Side-chain replacements in a nanobody against a bacterial N-acetyltransferase domain-containing protein

The target is a bacterial N-acetyltransferase domain-containing protein.

Target sequence: MTSDDLQLRRAEKSDADEIFALAREFAVSFRPERPPFDAALPHLLENEDAFLMVATVDGTVRGYLLGFTHLTLFANGRVAWVEEAMIENAYRRHGLGRRLLEEFETWARSRDAGYVALATRRAAEFYGALGYEVSATYYRKMLR

Starting nanobody, numbered sequentially along the chain: EVQLVESGGGLVQAGGSLRLSCVASGIDIEDNAIAWYRQPPGNERDWVATITDKKKYYADSVKGRFTVSRDNAKNTLYLQMNSLEPEDTATYYCWDLDNDIWGQGTLVTVSS

Modelled complex:
Amino acid sequence: MTSDDLQLRRAEKSDADEIFALAREFAVSFRPERPPFDAALPHLLENEDAFLMVATVDGTVRGYLLGFTHLTLFANGRVAWVEEAMIENAYRRHGLGRRLLEEFETWARSRDAGYVALATRRAAEFYGALGYEVSATYYRKMLR
Amino acid sequence: EVQLVESGGGLVQAGGSLRLSCVASGIDIEDNAIAWYRQPPGNERDWVATITDKKKYYADSVKGRFTVSRDNAKNTLYLQMNSLEPEDTATYYCWDLDNDIWGQGTLVTVSS
């Protein structure tokens, strides 16, 4: 077999096309455009408070997770936030999302984050089964 | 065909014990994240416990009373339920999170 089954690894610049395609599929409220994507990606790859990991199946990127840690005043230090988690539809039934999230949690823990949080439109059962609790309602106001 | 089949439910007195089984066919669940959920009569599903290849997780309401385990040779997940309370009355479902496959459920009734 000339390619790997499932691998999780940090994203690289060469992953840009595949990550962009997934970001276009993931977006509900926005339509990602390539120029701002290209401008942001190098900063995300070099930011030590950012975590961008890809899941590959047989060498092709089938999902990614982008998350961050940041300091807080109220939580006595760092917390972690999952900003984007996108799995190609055909691969959603292969545990990719769960495995990416576990890697993010491991990284967040290594950064001394007190918790991992996210907002989701989906699958309360999915996050519940992984130990997440409903905490607060997510509100968004468009500024453009 | 991929399916999960729960069994072991029934009527039990408060303080008693039951062991539920979830038998998988058509897939190997060894490395999968598998969860138990329960749906009390007239209520929404509540998470109970999860087992992954690395860790076991429990809802606060069952911690110390319920134990999740698996027997990879039998491709089977278990939920050992001890010190049962009337509030544990529900239909119990197993769910393979990785494959998004639910079982059909097994009814547990705990009488006072």

All structures and changes in binding are computed rather than measured, with each outcome reflecting how a structure prediction model scores the mutant's interface.

1. The starting nanobody is the first template and receives D98→S in CDR3. The aspartate forms a salt bridge with target R98, rests against target G95 and shares a backbone hydrogen bond with target H94. The mutant is predicted to bind far worse. It cannot be placed reliably on the target. Serine could in principle keep the backbone bond, so the missing negative charge is the likelier cause.

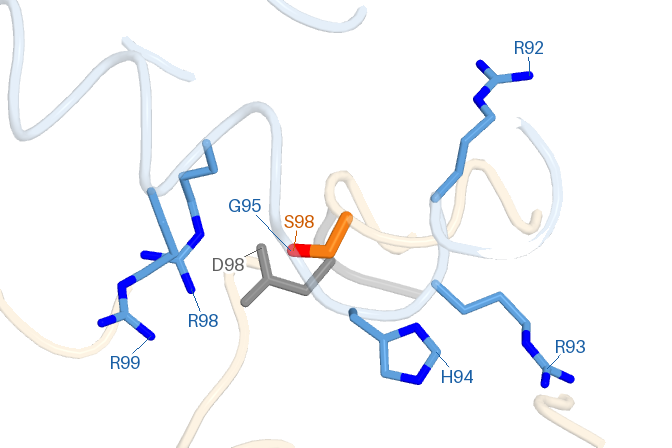
Binder D98→S near target H94, G95 and R98, with the old side chain gray, the new one orange and target residues blue. These views use one predicted model apiece and draw its polar contacts as dashes; the text follows the consensus of the predictions, so the two can differ.

2. This mutant combines Y57→R in CDR2 with N99→Y in CDR3, where the old residues only graze target L130 and R93, respectively. The modelled interaction gets stronger, and both replacements enter the template. R57 hydrogen-bonds to the backbone of target A129, while Y99 lies against target R93 and bonds to it through its own backbone. Binder W47 loses its contact with target G128. Firmer contacts at two loosely engaged positions probably explain the gain, but neither replacement can be credited separately.

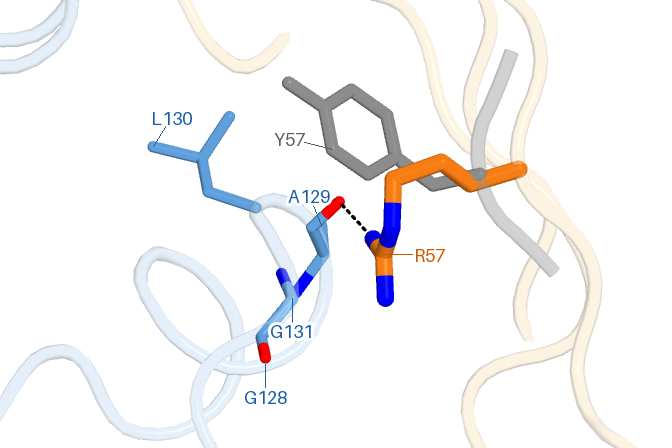
Binder Y57→R beside target G128, A129, L130 and G131.

3. D98→Y puts an aromatic ring in place of the aspartate that pairs with target R98 and meets the target loop at H94 and G95. The replacement is predicted to be very harmful. No dependable binding arrangement emerges. Small serine and large tyrosine fare alike, which suggests that the loss of the carboxylate matters more than the size of its substitute.

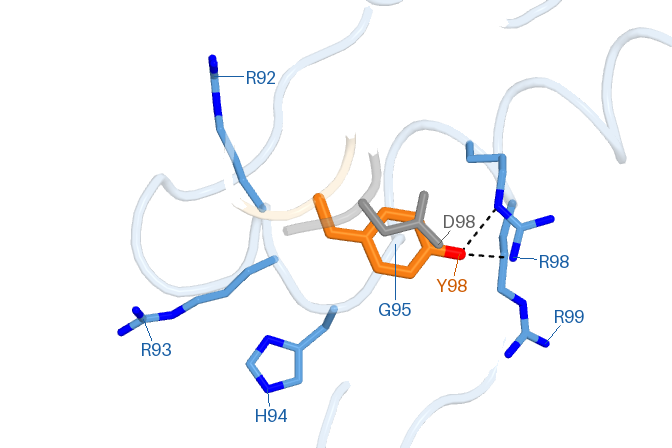
Binder D98→Y with target R93, H94, G95 and R98.

4. A35→F in CDR1 accompanies Y99→D in CDR3. The alanine lightly brushes target A129, and the tyrosine makes packing and backbone contacts with target R93. By the score, the mutant is far inferior to the template. Its position on the target is too uncertain for contacts to be assigned. Phenylalanine may crowd the helix carrying target A129, and aspartate gives up the ring that lay against target R93, but the two effects cannot be separated here.

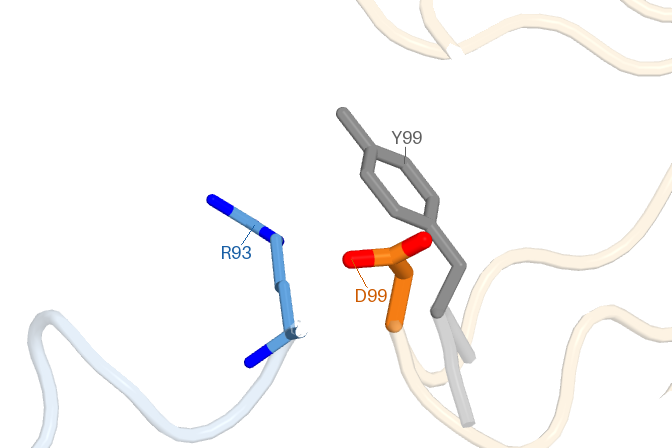
Binder Y99→D next to target R93.

5. The replacements are N32→K in CDR1 and T50→D in CDR2. N32 has only marginal contact with target R98, whereas T50 sits against target A129 and hydrogen-bonds to its backbone. Predicted binding is much worse. The model finds no convincing complex. Either new charge could be responsible: lysine would approach the positive target R98, and a charged aspartate cannot donate a hydrogen bond to a backbone carbonyl as threonine can.

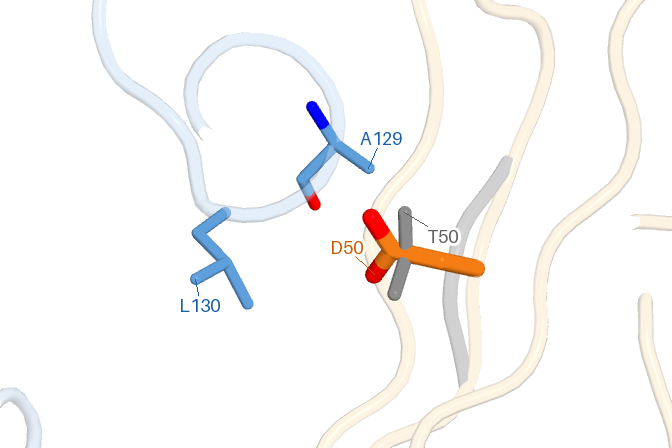
Binder T50→D, overlaid on the template's pose, with target A129 and L130.

6. R57→N shortens the residue that bonds to the backbone of target A129, and Y99→F removes the hydroxyl from the ring lying on target R93. The modelled interaction gets weaker. N57 makes no lasting contact, and F99 leans on target H94 instead. Binder D100 now forms a salt bridge with target R93, while binder L97 trades contact with target A129 for target R98. These new contacts apparently fail to make up for those lost, although each replacement's share is unknown.

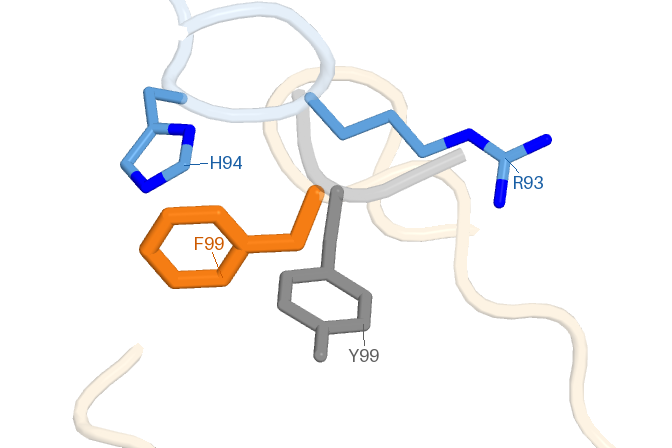
Binder Y99→F alongside target R93 and H94.

7. T50→A trims the CDR2 threonine that touches target A129 and hydrogen-bonds to its backbone. This single replacement is predicted to be highly harmful. The alanine scarcely reaches target A129, and a new bond from binder R57 to the backbone of target G128 does not compensate. A short, neutral hydrogen-bond donor seems to suit this position, a reading that also fits the aspartate in mutant 5.

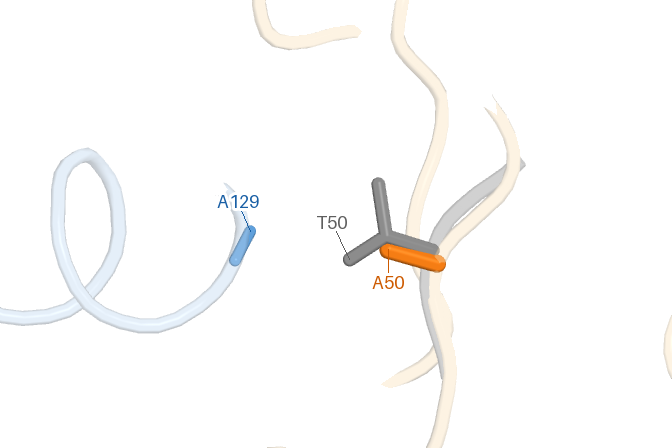
Binder T50→A facing target A129.

8. W95→Y exchanges one aromatic residue for another in CDR3, where the tryptophan rests on target E125 and F126. The mutant is predicted to bind better and becomes the template, which now carries R57, Y95 and Y99. Tyrosine lies against the same target residues, so the contacts alone do not explain the gain. Its smaller ring may simply fit more comfortably against this helix.

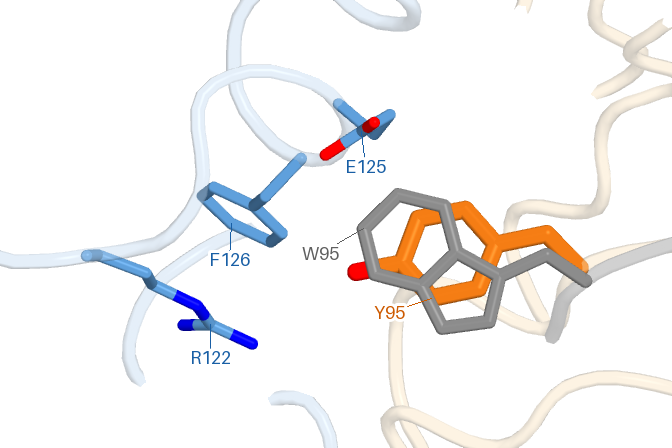
Binder W95→Y with target R122, E125 and F126.

9. L97→Y and D100→R are made together in CDR3. The leucine nestles against target F126, A129 and L130, and the aspartate is only just in contact with target R93 and R122. The modelled interaction becomes much weaker. No trustworthy placement is obtained. Tyrosine may be too bulky for the hydrophobic patch, and arginine would bring a positive charge near two target arginines; either or both could account for the result.

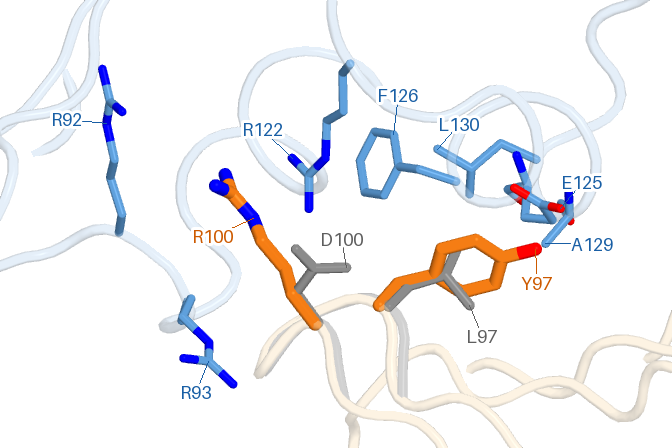
Binder L97→Y and D100→R, overlaid on the template's pose, with target R93, R122, F126, A129 and L130.

10. N32→L alters a residue that skims target R98, while L97→S alters the one covering target F126, A129 and L130. The pair is far inferior by the score. L32 remains as peripheral as the asparagine, and S97 retains only target F126. Binder W47 loses contact with target A129 as binder Y95 gains it, and binder D98 adds packing against target R98. Reduced hydrophobic coverage at binder position 97 is a plausible cause, though this mutant does not isolate it.

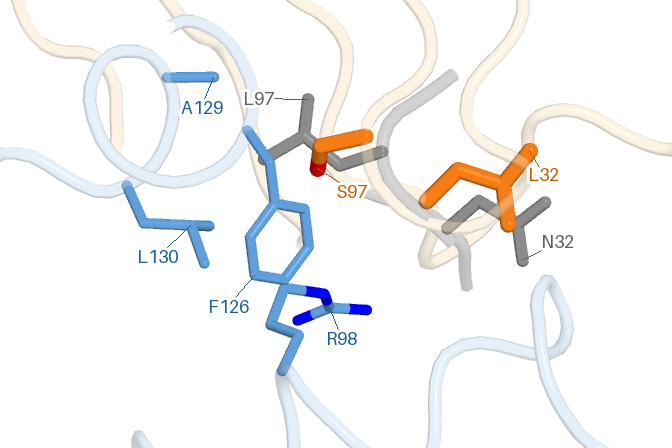
Binder L97→S and N32→L with target R98, F126, A129 and L130.

11. A33→E in CDR1 is combined with D98→Y. Both old residues meet target R98, the alanine through packing and the aspartate through a salt bridge, and the aspartate's backbone also bonds to target H94 and G95. This mutant is predicted to bind much worse. The model settles on no clear arrangement. Glutamate might have offered the arginine another acidic partner, but it does not appear to rescue the loss of binder D98. Its effect alone is unknown.

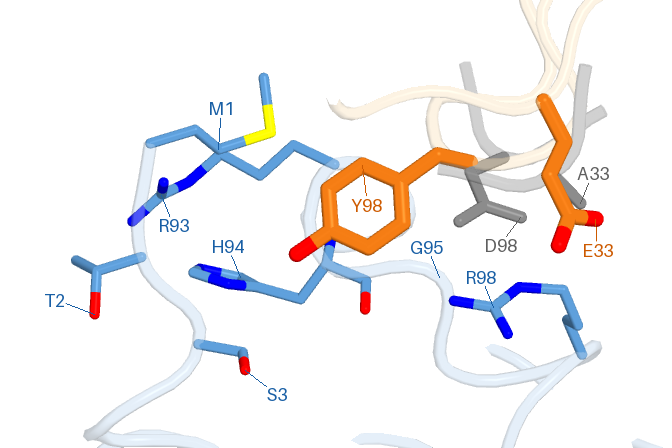
Binder D98→Y and A33→E with target S3, H94, G95 and R98.

12. Y95→G removes the side chain that lies across target E125 and F126. A large weakening of the modelled interaction follows. Glycine has no persistent contact, and the nanobody shifts on the target. In its framework, Y37 loses a hydrogen bond to the backbone of target A129, and W102 parts from target E125. The aromatic ring therefore probably helps to seat the neighbouring framework as well as making its own contacts.

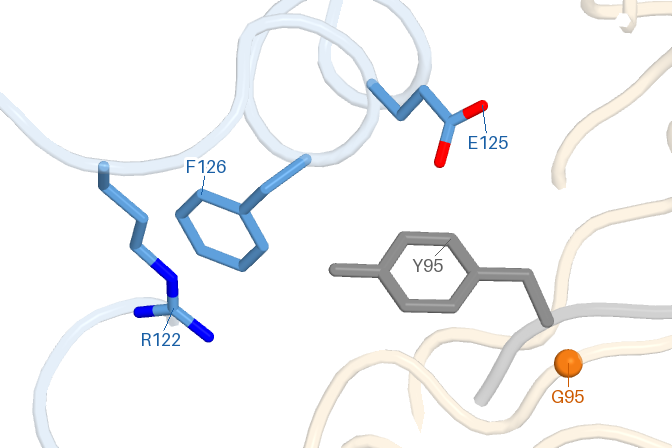
Binder Y95→G opposite target R122, E125 and F126.

13. This mutant carries D31→E in CDR1 and I101→W in CDR3. D31 hydrogen-bonds through its backbone to target R98 and R99, and I101 makes glancing contact with target R93. The pair is predicted to be harmless but of no clear benefit, so the template is unchanged. E31 keeps the backbone bond to target R98 and now meets target R99 through a salt bridge, while W101 settles against target R93. These contacts may be too exposed to solvent to add much.

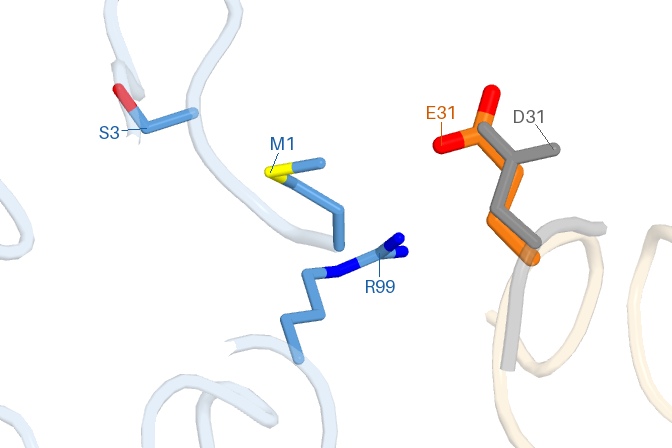
Binder D31→E near target M1, S3 and R99.

14. A35→L, made alone, enlarges the alanine that sits just within reach of target A129. The mutant is far inferior by the score. Its binding geometry is left unresolved. Together with the phenylalanine in mutant 4, this suggests that there is little spare room here. A residue with hardly any contact may still need to stay small so that its neighbours can reach the target.

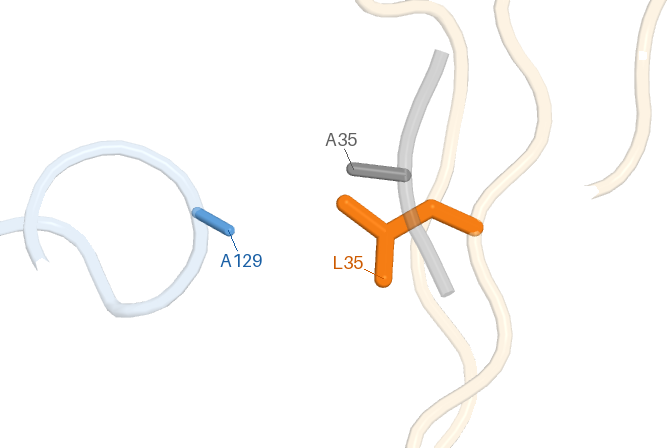
Binder A35→L beside target A129.

15. N32→R and Y95→R introduce arginines where the asparagine grazes target R98 and the tyrosine covers target E125 and F126. The modelled interaction is far weaker. R32 hydrogen-bonds to the backbone of target R93, and R95 touches target F126 without pairing with the acidic target E125. Binder Y37 and R57 lose their bonds to target A129, and binder L97 loses target L130. A loosened hold on this helix would fit a need for a ring at binder position 95, although R32 may also contribute.

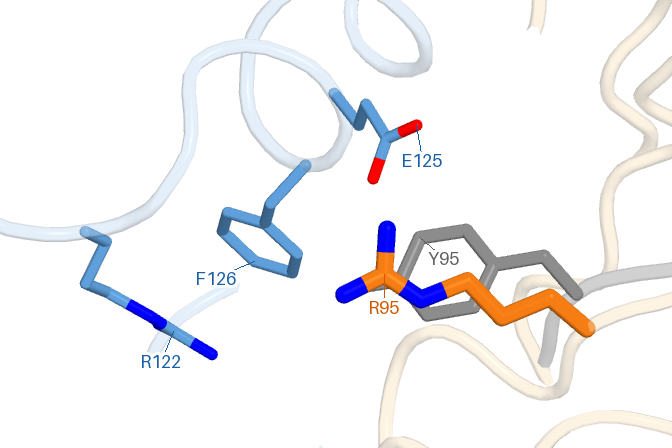
Binder Y95→R with target R122, E125 and F126.

16. D98→Y is made alone again, this time in the template containing Y95. Here the aspartate forms its salt bridge with target R98 and backbone bonds with target H94 and G95. Once more, the replacement is predicted to be very harmful. No credible complex results. The change at binder position 95 does not seem to have relieved the dependence on the aspartate.

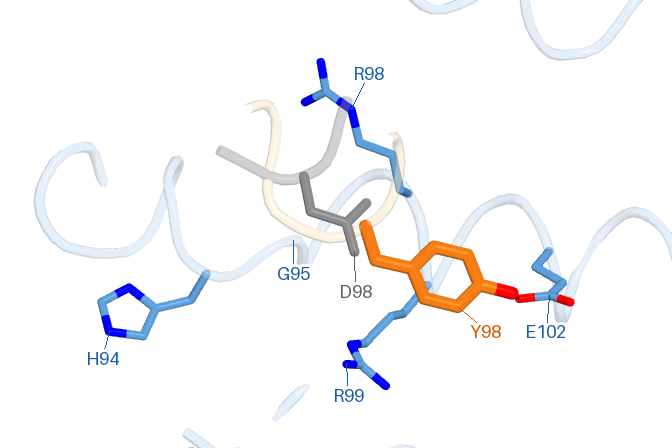
Binder D98→Y among target H94, G95, R98, R99 and E102.

17. L97→K substitutes a long, charged side chain for the leucine on target F126, A129 and L130. The nanobody is predicted to bind far worse. The model cannot position it with any certainty. Burying a charge against these nonpolar residues would probably be costly, and the nearby target arginines could add repulsion.

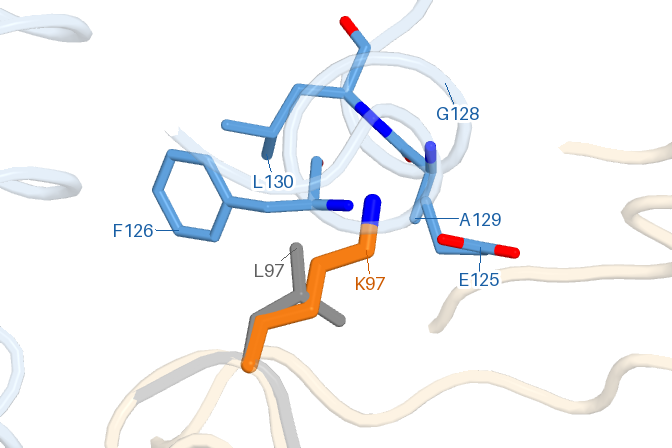
Binder L97→K, overlaid on the template's pose, with target E125, F126, A129 and L130.

18. L97→T gives the same position, which contacts target F126, A129 and L130, a shorter and partly polar side chain. The mutant is inferior by the score, though less severely than the lysine mutant, and the template is retained. T97 reaches only target F126, and binder W47 loses target A129. The same losses accompany serine in mutant 10, supporting the inference that this patch needs the reach and hydrophobicity of leucine.

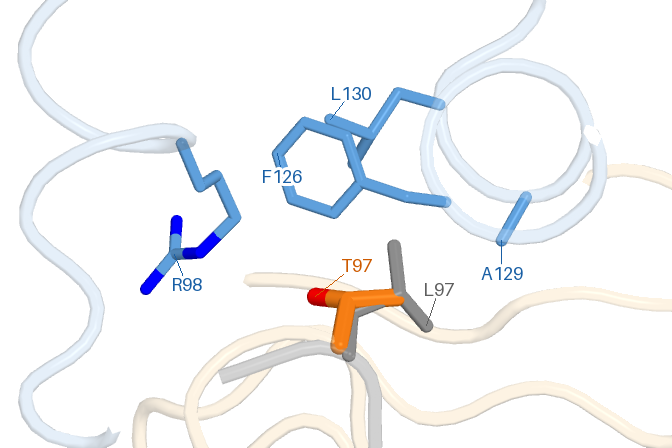
Binder L97→T with target R98, F126, A129 and L130.

The best design overall is mutant 8, which carries Y57→R, W95→Y and N99→Y. It is predicted to bind far better than the starting nanobody, and its interface is modelled with moderate confidence.

Final sequence: EVQLVESGGGLVQAGGSLRLSCVASGIDIEDNAIAWYRQPPGNERDWVATITDKKKRYADSVKGRFTVSRDNAKNTLYLQMNSLEPEDTATYYCYDLDYDIWGQGTLVTVSS

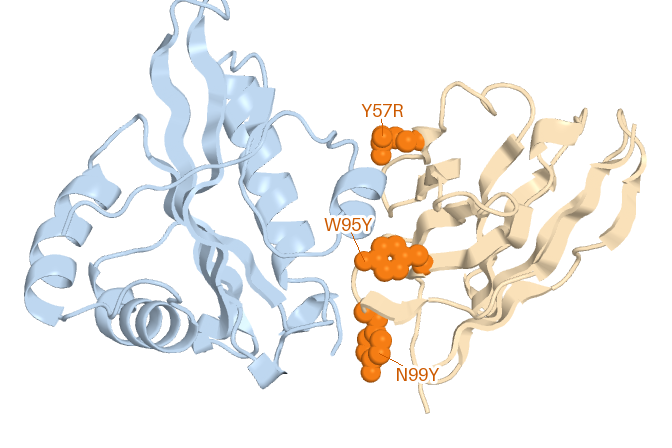
The whole final complex, with the target pale blue, the binder pale orange and the side chains that differ from the start as orange spheres.

The predictions favor a binder that engages two neighbouring surfaces of this target. The first is the arginine-rich stretch from target R93 to R99. Here they favor aspartate at binder position 98, which pairs with target R98 while its backbone bonds to the loop at target H94 and G95. Binder D31, A33 and Y99 add surrounding contacts. Glutamate at binder position 31 and tryptophan at 101 are tolerated together, without clear gain.

The second surface is the helix from target E125 to L130. Its side chains are best matched by leucine at binder position 97 and an aromatic ring at 95, with tyrosine preferred to tryptophan. The backbone of target A129 appears to call for hydrogen-bond donors, supplied by binder T50, Y37 and R57, although the benefit of R57 is seen only together with Y99. Binder W47 and W102 complete the packing from the framework.

The predictions argue against removing the binder's acid at position 98, its hydroxyl at 50 or its ring at 95, against enlarging its A35, and against making its position 97 shorter and polar or positively charged. Added positive charge at binder positions 32 and 100, near the target's arginines, also merits caution, though that evidence comes only from paired replacements.